# A 92-residue minibinder for an ankyrin repeat protein from Strongyloidea

The most distinctive residue of this site is a phenylalanine in a loop near the end of the target chain, a large aromatic ring that a binder can cover. The target is an ankyrin repeat protein from Strongyloidea, and the sequence shown may be one domain of it. Both the structures and the changes in binding described here were computed with a prediction model; nothing was measured in a laboratory.

Target sequence: MSDTVEKGRLSNKSEKGETETHSTDLLLENNAPAEHVVDEWLASGDVAKLEQLVLDGRGHLLKEKTAVNAASKEFLRGLTVYQSKIDAIHKAVEDGDVRRVKSLIDRQQLALARDSYGMTPLHKALLHGQTNTVRHLLAKYPQCVNATDHFHA

Starting binder sequence: MAEKDIERLLKKAKKVKTEKDLEKWADEAYKVLKKMKNVKFPGSGIGDEDGNIYAMSMSKKKFKKLVMEFPEAVAQFLQRLLELLRRRRRRR

This is the structural model for those sequences.
Amino acid sequence: MSDTVEKGRLSNKSEKGETETHSTDLLLENNAPAEHVVDEWLASGDVAKLEQLVLDGRGHLLKEKTAVNAASKEFLRGLTVYQSKIDAIHKAVEDGDVRRVKSLIDRQQLALARDSYGMTPLHKALLHGQTNTVRHLLAKYPQCVNATDHFHA
Amino acid sequence: MAEKDIERLLKKAKKVKTEKDLEKWADEAYKVLKKMKNVKFPGSGIGDEDGNIYAMSMSKKKFKKLVMEFPEAVAQFLQRLLELLRRRRRRR
Repeated sequence: MSDTVEKGRLSNKSEKGETETHSTDLLLENNAPAEHVVDEWLASGDVAKLEQLVLDGRGHLLKEKTAVNAASKEFLRGLTVYQSKIDAIHKAVEDGDVRRVKSLIDRQQLALARDSYGMTPLHKALLHGQTNTVRHLLAKYPQCVNATDHFHA
Repeated sequence: MAEKDIERLLKKAKKVKTEKDLEKWADEAYKVLKKMKNVKFPGSGIGDEDGNIYAMSMSKKKFKKLVMEFPEAVAQFLQRLLELLRRRRRRR
């Protein structure tokens, strides 16, 4: 249980930001990692990246994968349960079961968890006309809507 | 054509300057989304072989209120629908 090392992550942030902006800041339309990048994450035990794949609705990229790294192995062992929780969130949103949505979404990352179509719980609520769920998500998890500015010119 | 309509809506969003503009935009967005209730999305798998997704059941009044309160959430949703529609065309 070595959680004390993670507090030094600030130095890694500044260096990481420069490696992702390849010339001209072109954004690939899928922005999905190549298979060899996923394999590198599995080999190195980069559980944060593996988890983000699942949260991005790309958990299928981990299907049938194995890992030698102990942390990756443990993450893969829990993958089905983790995916099931995300699926349950989307089902509760679809059904308009706001109480179940509140119970299942117990942290900010889950409020942003995408289904296989790339839809967040907010998008799913809008798709199915679940007004109370929309208001709940936006009130408690306003980050569901950040990053894009369609209305400012 | 839902794809063209959504593209037009997102383009028009950049020209919205007043609450009146936003209300007009909301009226147009509701019409587009209401038309989409029979639009097929690839890989939905729910219901039938065509993968139909239930699109819009919200009343116009409720929808407009949400647009006035959270316009960017609605636009982000429209952007996501546009991406899904473009993916459907690329499949063939």

That phenylalanine is F151 of the target. In the starting model, the binder's A13, V16, L22, W25, P71 and A75 surrounded it, while E72 hydrogen-bonded to its neighbor H150. Further along helix 4 of the binder, F77 sat against the target's M119, H123, L126 and L127, and R80 reached Y117, G118, M119 and H123. On helix 3, E69 formed a salt bridge with the target's R135. Each step below was compared with the reference, meaning the best design so far.

1. For the P to E at position 71 variant, the predicted binding affinity declined sharply, and the starting design stayed as the reference. P71, at the start of the binder's helix 4, had rested against the target's F151. The model could not place the variant reliably, so its new contacts cannot be read. A likely reason is that a charged side chain suited this nonpolar, aromatic surface poorly.

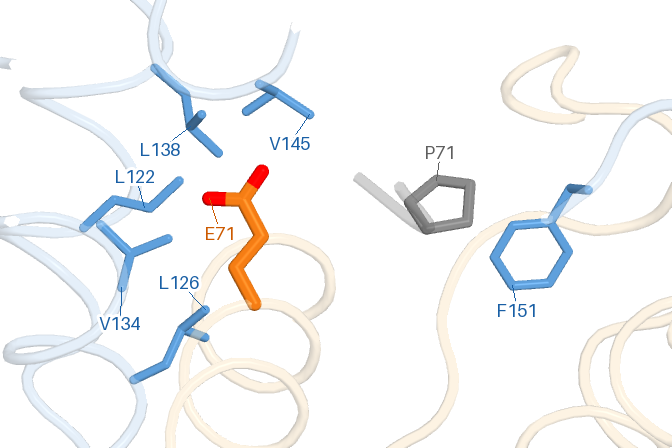
P to E at position 71, with the target's F151, V145, L138, V134, L126 and L122. Dashes in these pictures mark polar contacts in a single prediction; a bond that most other predictions lack is treated as absent in the text.

2. A change was made to the binder: R to F at position 80. The predicted outcome for binding was an improvement, and this variant became the reference. R80, on helix 4, had hydrogen-bonded to the backbone of the target's Y117 and lain against G118, M119 and H123. F80 gave up the hydrogen bond but kept the other three contacts, and in a shifted pose the binder's I46 gained M119. The nonpolar ring probably suited M119 better than a charged group did.

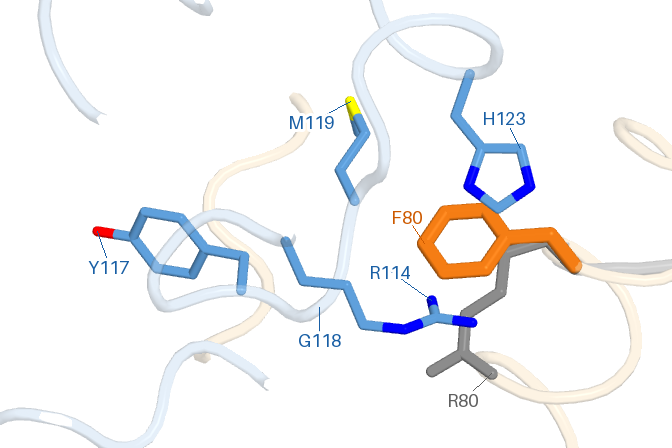
R to F at position 80, with the target's R114, Y117, G118, M119 and H123.

3. The variant with A to G at position 75 and Q to T at position 76 bound the target about equally, probably, and the reference was kept. Both positions are on helix 4. G75 lost A75's contacts with the target's H150 and F151, whereas T76 exchanged Q76's packing on V145 for a hydrogen bond to that residue's backbone. The binder's E72 also moved away from D149, a like charge. These losses and gains may have roughly cancelled.

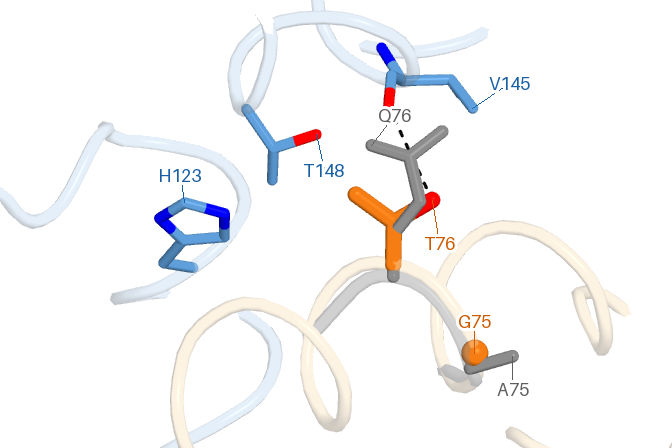
A to G at position 75 and Q to T at position 76, with the target's H123, V145 and T148.

4. For the V to I at position 74 variant, the modelled strength of binding shrank, so the reference did not change. V74, on helix 4, only grazed the target's L126, and I74 did the same. The one recorded loss was elsewhere, where the binder's I46 came off M119. The contacts do not clearly explain the decline.

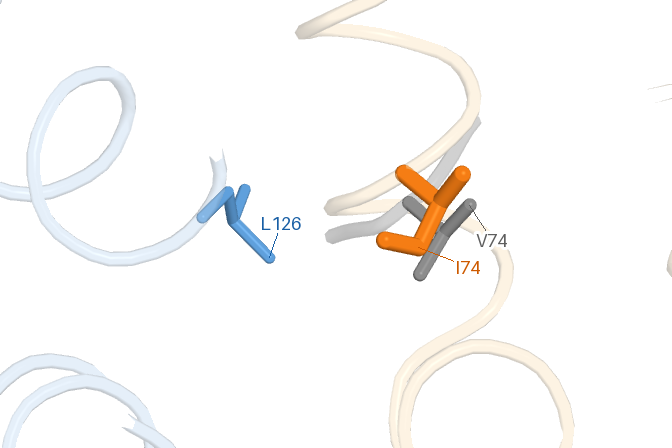
V to I at position 74, with the target's L126.

5. For the variant with W to M at position 25 and F to W at position 77, the predicted binding affinity declined, and the reference was retained. On helix 2, W25 had covered the target's F151; M25 had no lasting contact. On helix 4, W77 kept F77's contacts with H123, L126 and L127. The pose shifted, and L10 and A13 also left the H150 and F151 region. Loss of aromatic cover on F151 may have contributed, but the pair was not separated.

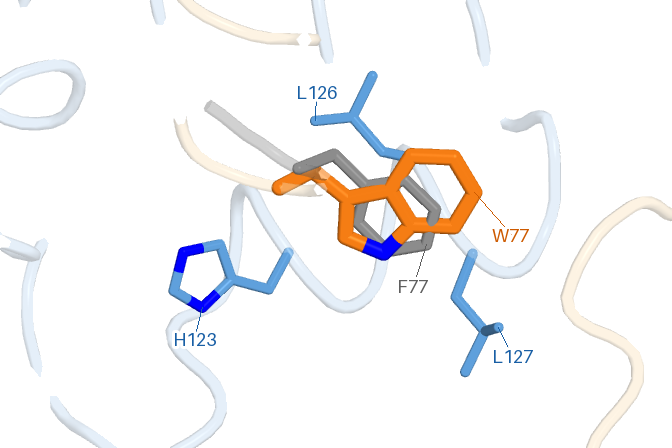
F to W at position 77, with the target's H123, L126 and L127.

6. A change was made to the binder: F to R at position 80 with L to F at position 84. The predicted outcome for binding was a large decline, and the reference stood. R80 regained a hydrogen bond to the backbone of the target's Y117, added one to that of G118, and still touched M119 and H123. It also came close to R114, another positive charge, which may have hurt. F84, one turn further along helix 4, merely brushed Y117, and its share of the effect is unknown.

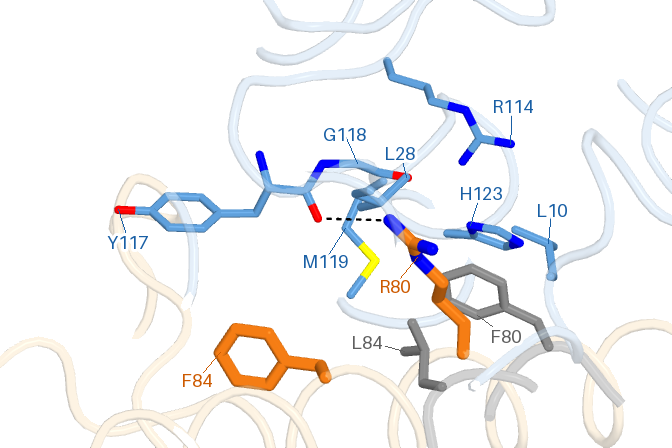
F to R at position 80 and L to F at position 84, with the target's R114, Y117, G118, M119 and H123 among the residues drawn.

7. The variant with E to P at position 72 and Q to Y at position 76 bound the target worse, probably, and the reference was left in place. E72, on helix 4, had hydrogen-bonded to both the side chain and the backbone of the target's H150. P72, whose side chain cannot hydrogen-bond, only skimmed V145, A147 and F151. Y76 moved from V145 to H123, while the binder's F77 lost H123. The missing hydrogen bonds are a plausible cause, though the two replacements came together.

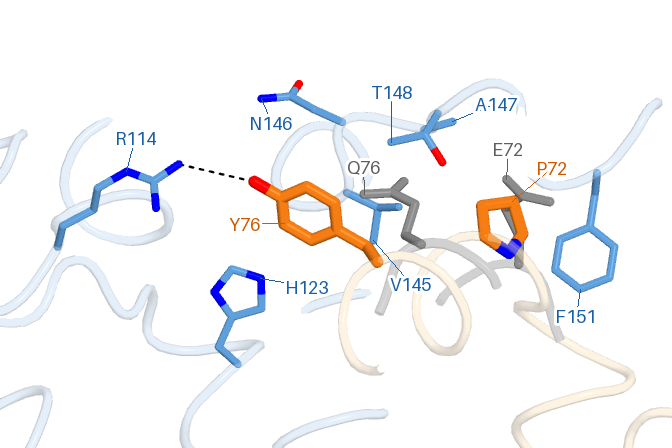
E to P at position 72 and Q to Y at position 76, with the target's H123, V145, A147 and F151 among the residues drawn.

8. For the Q to M at position 76 variant, the modelled strength of binding persisted, and the reference was not replaced. Q76 had lain against the target's V145; M76 lay against L122 instead. As the pose shifted, the binder's E72 gained F151 and A73 gained L126. One nonpolar contact was exchanged for another, which may be why little changed.

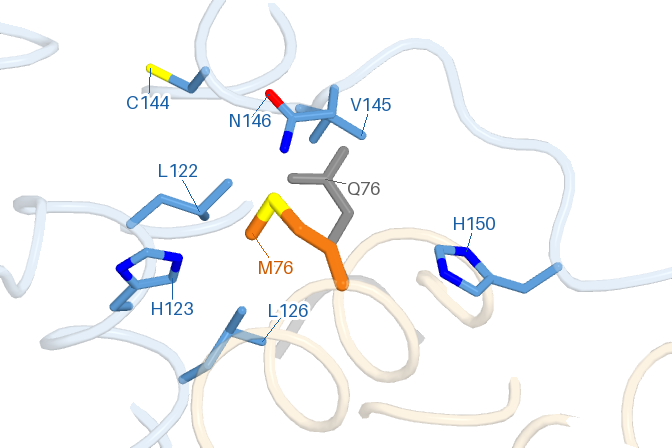
Q to M at position 76, with the target's L122, H123, L126 and V145 among the residues drawn.

9. For the W to V at position 25 variant, the predicted binding affinity declined, and the reference held. W25 had packed against the target's F151, but V25 made no steady contact. L10 and A13 of helix 1 again lost H150, and A13 lost F151 as well. Valine was probably too small to cover the phenylalanine from helix 2.

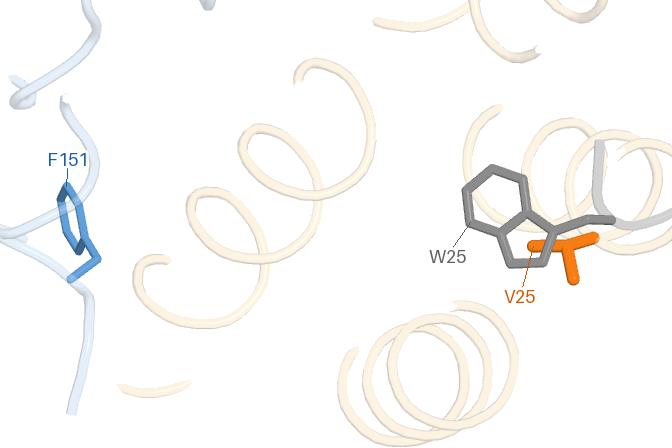
W to V at position 25, with the target's F151.

10. A change was made to the binder: G to P at position 43 with F to L at position 77. The predicted outcome for binding was an improvement, and this variant became the new reference. P43, in a loop, packed on the target's Y117, which G43 had only grazed. L77 kept all three of F77's contacts, with H123, L126 and L127. Nearby, S44 gained hydrogen bonds with S116 and I53 gained Y117. Added nonpolar contact at Y117 may have helped, but neither replacement can be credited alone.

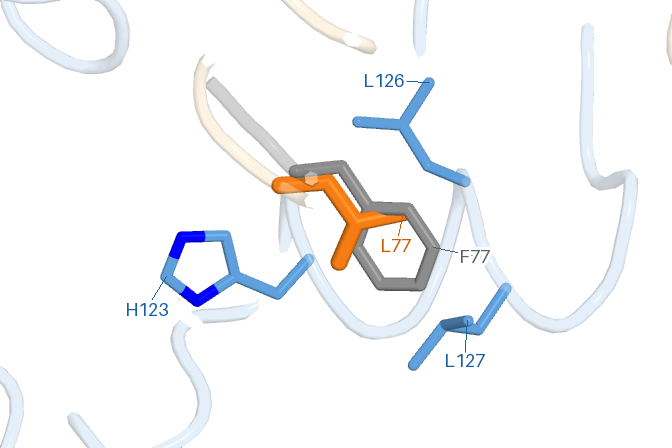
F to L at position 77, with the target's H123, L126 and L127.

11. The variant with I to V at position 53 and Q to M at position 76 bound the target worse, probably, so the reference remained. I53, in a loop, had packed on the target's Y117 and M119; V53 held neither. M76 gave up Q76's hydrogen bonds with N146 and the backbone of T148, and packed on L122 and T148. The smaller side chain at position 53 may have left a gap, but this pair alone could not show which replacement mattered.

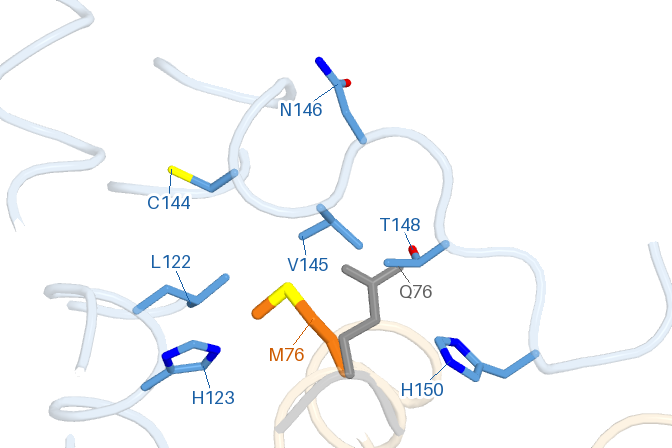
Q to M at position 76, with the target's L122, V145, N146 and T148 among the residues drawn.

12. For the variant with S to L at position 44 and A to V at position 75, the modelled strength of binding persisted, and the reference was unchanged. L44 lost the side-chain hydrogen bond to the backbone of the target's S116, but kept the one between backbones and spread over G57, R58, Y117 and G118. V75 held H150 and added F151, while L10 and A13 lost H150. New nonpolar contact may have offset the lost polar one.

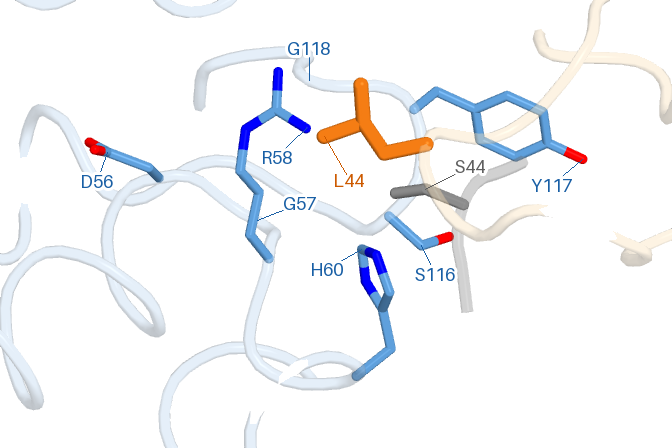
S to L at position 44, with the target's G57, R58, S116, Y117 and G118 among the residues drawn.

13. For the R to K at position 90 variant, the predicted binding affinity held steady, and the reference was kept. R90, near the end of helix 4, had barely met the target's N30, and K90 did not meet it at all. The positive charge was preserved and little contact was at stake, which fits the result.

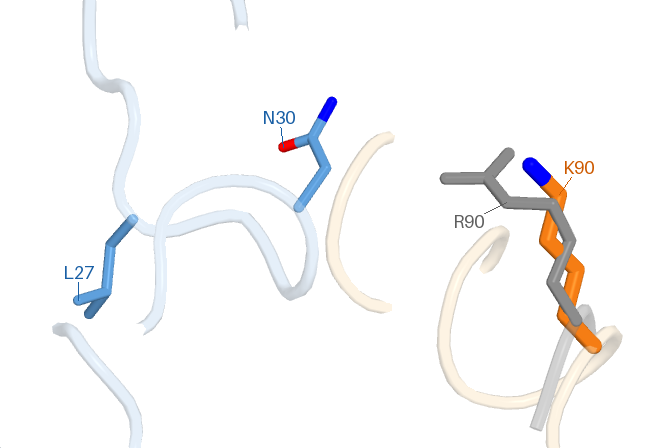
R to K at position 90, with the target's L27 and N30.

14. A change was made to the binder: I to V at position 53. The predicted outcome for binding was a decline, and the reference stayed. V53 again lost the target's Y117 and M119. Q76 also lost its hydrogen bonds with N146 and the T148 backbone, despite new contacts from S44, Y54 and M58. With this replacement made alone, the smaller side chain was the likely source of the loss.

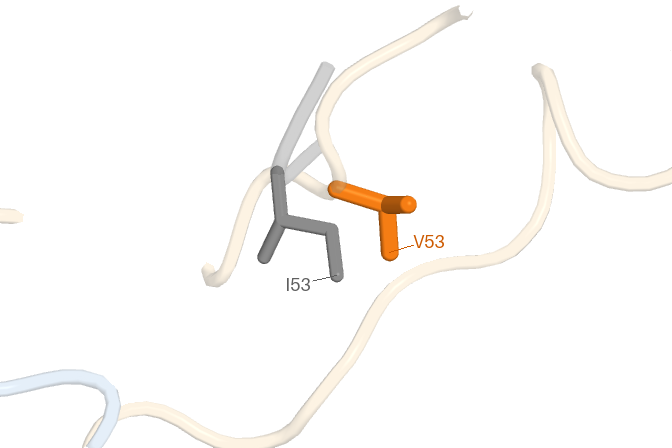
I to V at position 53, shown without target residues because none is close enough to be drawn.

15. The variant with M to L at position 36 and G to N at position 45 bound the target worse, probably, and the reference was not updated. Position 36, on helix 2, had no steady target contact before or after. N45, in a loop, gained a hydrogen bond and packing with the target's H60, yet the binder's R87 lost its salt bridge with E29. The contacts do not settle which change mattered.

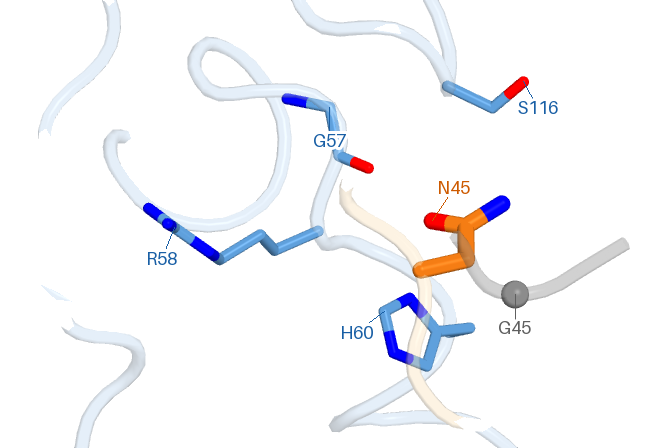
G to N at position 45, with the target's G57, R58, H60 and S116.

16. For the variant with G to D at position 47 and Q to M at position 76, the modelled strength of binding persisted, and the reference carried on. Position 47, in a loop, met nothing on the target in either form. M76 lost the hydrogen bonds with N146 and T148, but kept V145 and added L122. Nonpolar packing may have made up for the lost polar contacts.

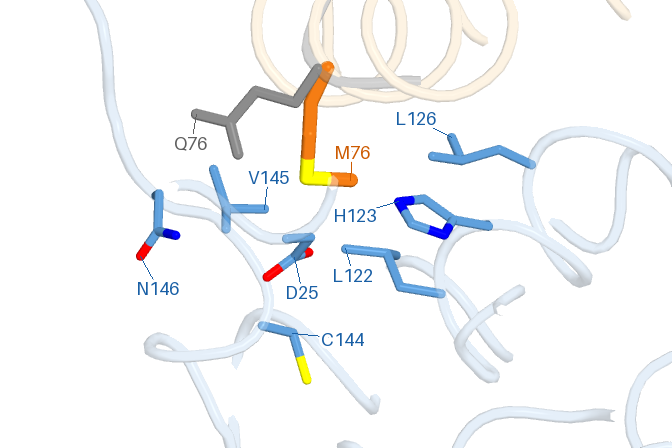
Q to M at position 76, with the target's L122, V145 and N146 among the residues drawn.

17. For the variant with E to K at position 69 and F to Y at position 80, the predicted binding affinity declined sharply, and the reference was retained. E69, on helix 3, had formed a salt bridge with the target's R135; K69 put two positive charges near each other. Y80 kept F80's contacts and added a hydrogen bond to the backbone of Y117. S44 lost its hydrogen bonds with S116. The charge reversal is a plausible cause, but the pair was not separated.

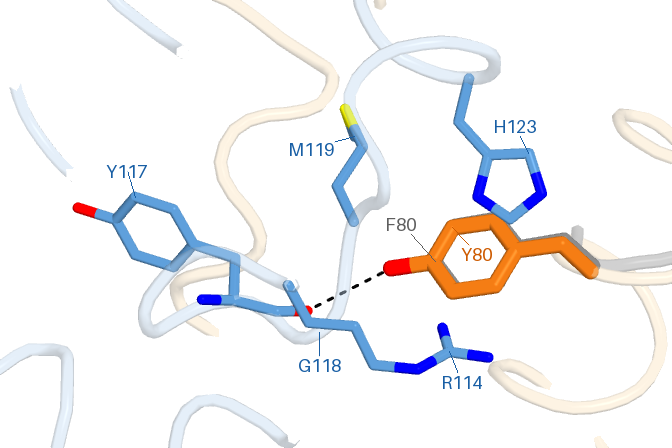
F to Y at position 80, with the target's R114, Y117, G118, M119 and H123.

18. A change was made to the binder: K to Q at position 14 with R to K at position 91. The predicted outcome for binding was no change, and the reference stood. K14, on helix 1, had shared a backbone-to-backbone hydrogen bond with the target's H150, which Q14 only brushed. K91 packed on E29 as R87 lost its salt bridge there. One positive residue near E29 may have stood in for the other.

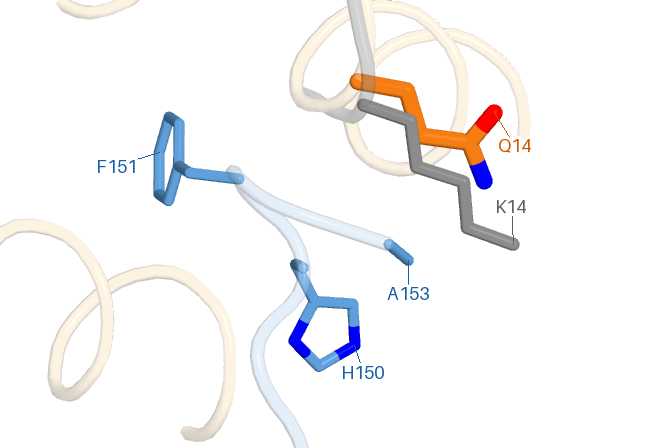
K to Q at position 14, with the target's H150, F151 and A153.

The best design was the one from step 10, which carried F80, P43 and L77. Its binding was predicted to be far stronger than that of the starting design.

Final binder sequence: MAEKDIERLLKKAKKVKTEKDLEKWADEAYKVLKKMKNVKFPPSGIGDEDGNIYAMSMSKKKFKKLVMEFPEAVAQLLQFLLELLRRRRRRR

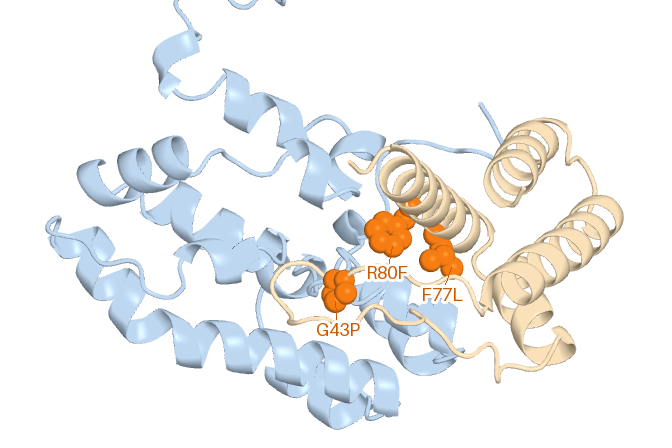
The whole final complex, with the target pale blue, the binder pale orange and the side chains that differ from the start as orange spheres.

**What this target wants from a binder**

The predictions favored a broad nonpolar cover over the target's F151, with W25 and P71 as its clearest supports. Smaller or more flexible side chains at position 25 lost that contact, and a charge at position 71 was strongly disfavored. Beside it, E72 appeared to suit H150 through hydrogen bonds, although its replacement was tested only together with another.

Around the target's Y117, M119 and H123, the predictions favored F over R at position 80 and I over V at position 53. Tyrosine at position 80 remains unresolved, since it was tried only alongside the charge reversal at position 69. P43 and L77 arrived together in an improved design, so their separate value is unknown. At position 74, V was favored over I for reasons the contacts do not show.

Charge deserved care. A negative side chain at position 69 matched the target's R135, and a positive one there is best avoided, as is an arginine at position 80 near R114. Position 76 was more forgiving: T and M both appeared in variants predicted to bind about equally. Positions 14, 44, 47, 75, 90 and 91 also tolerated the replacements tried, though most of these were tested in pairs.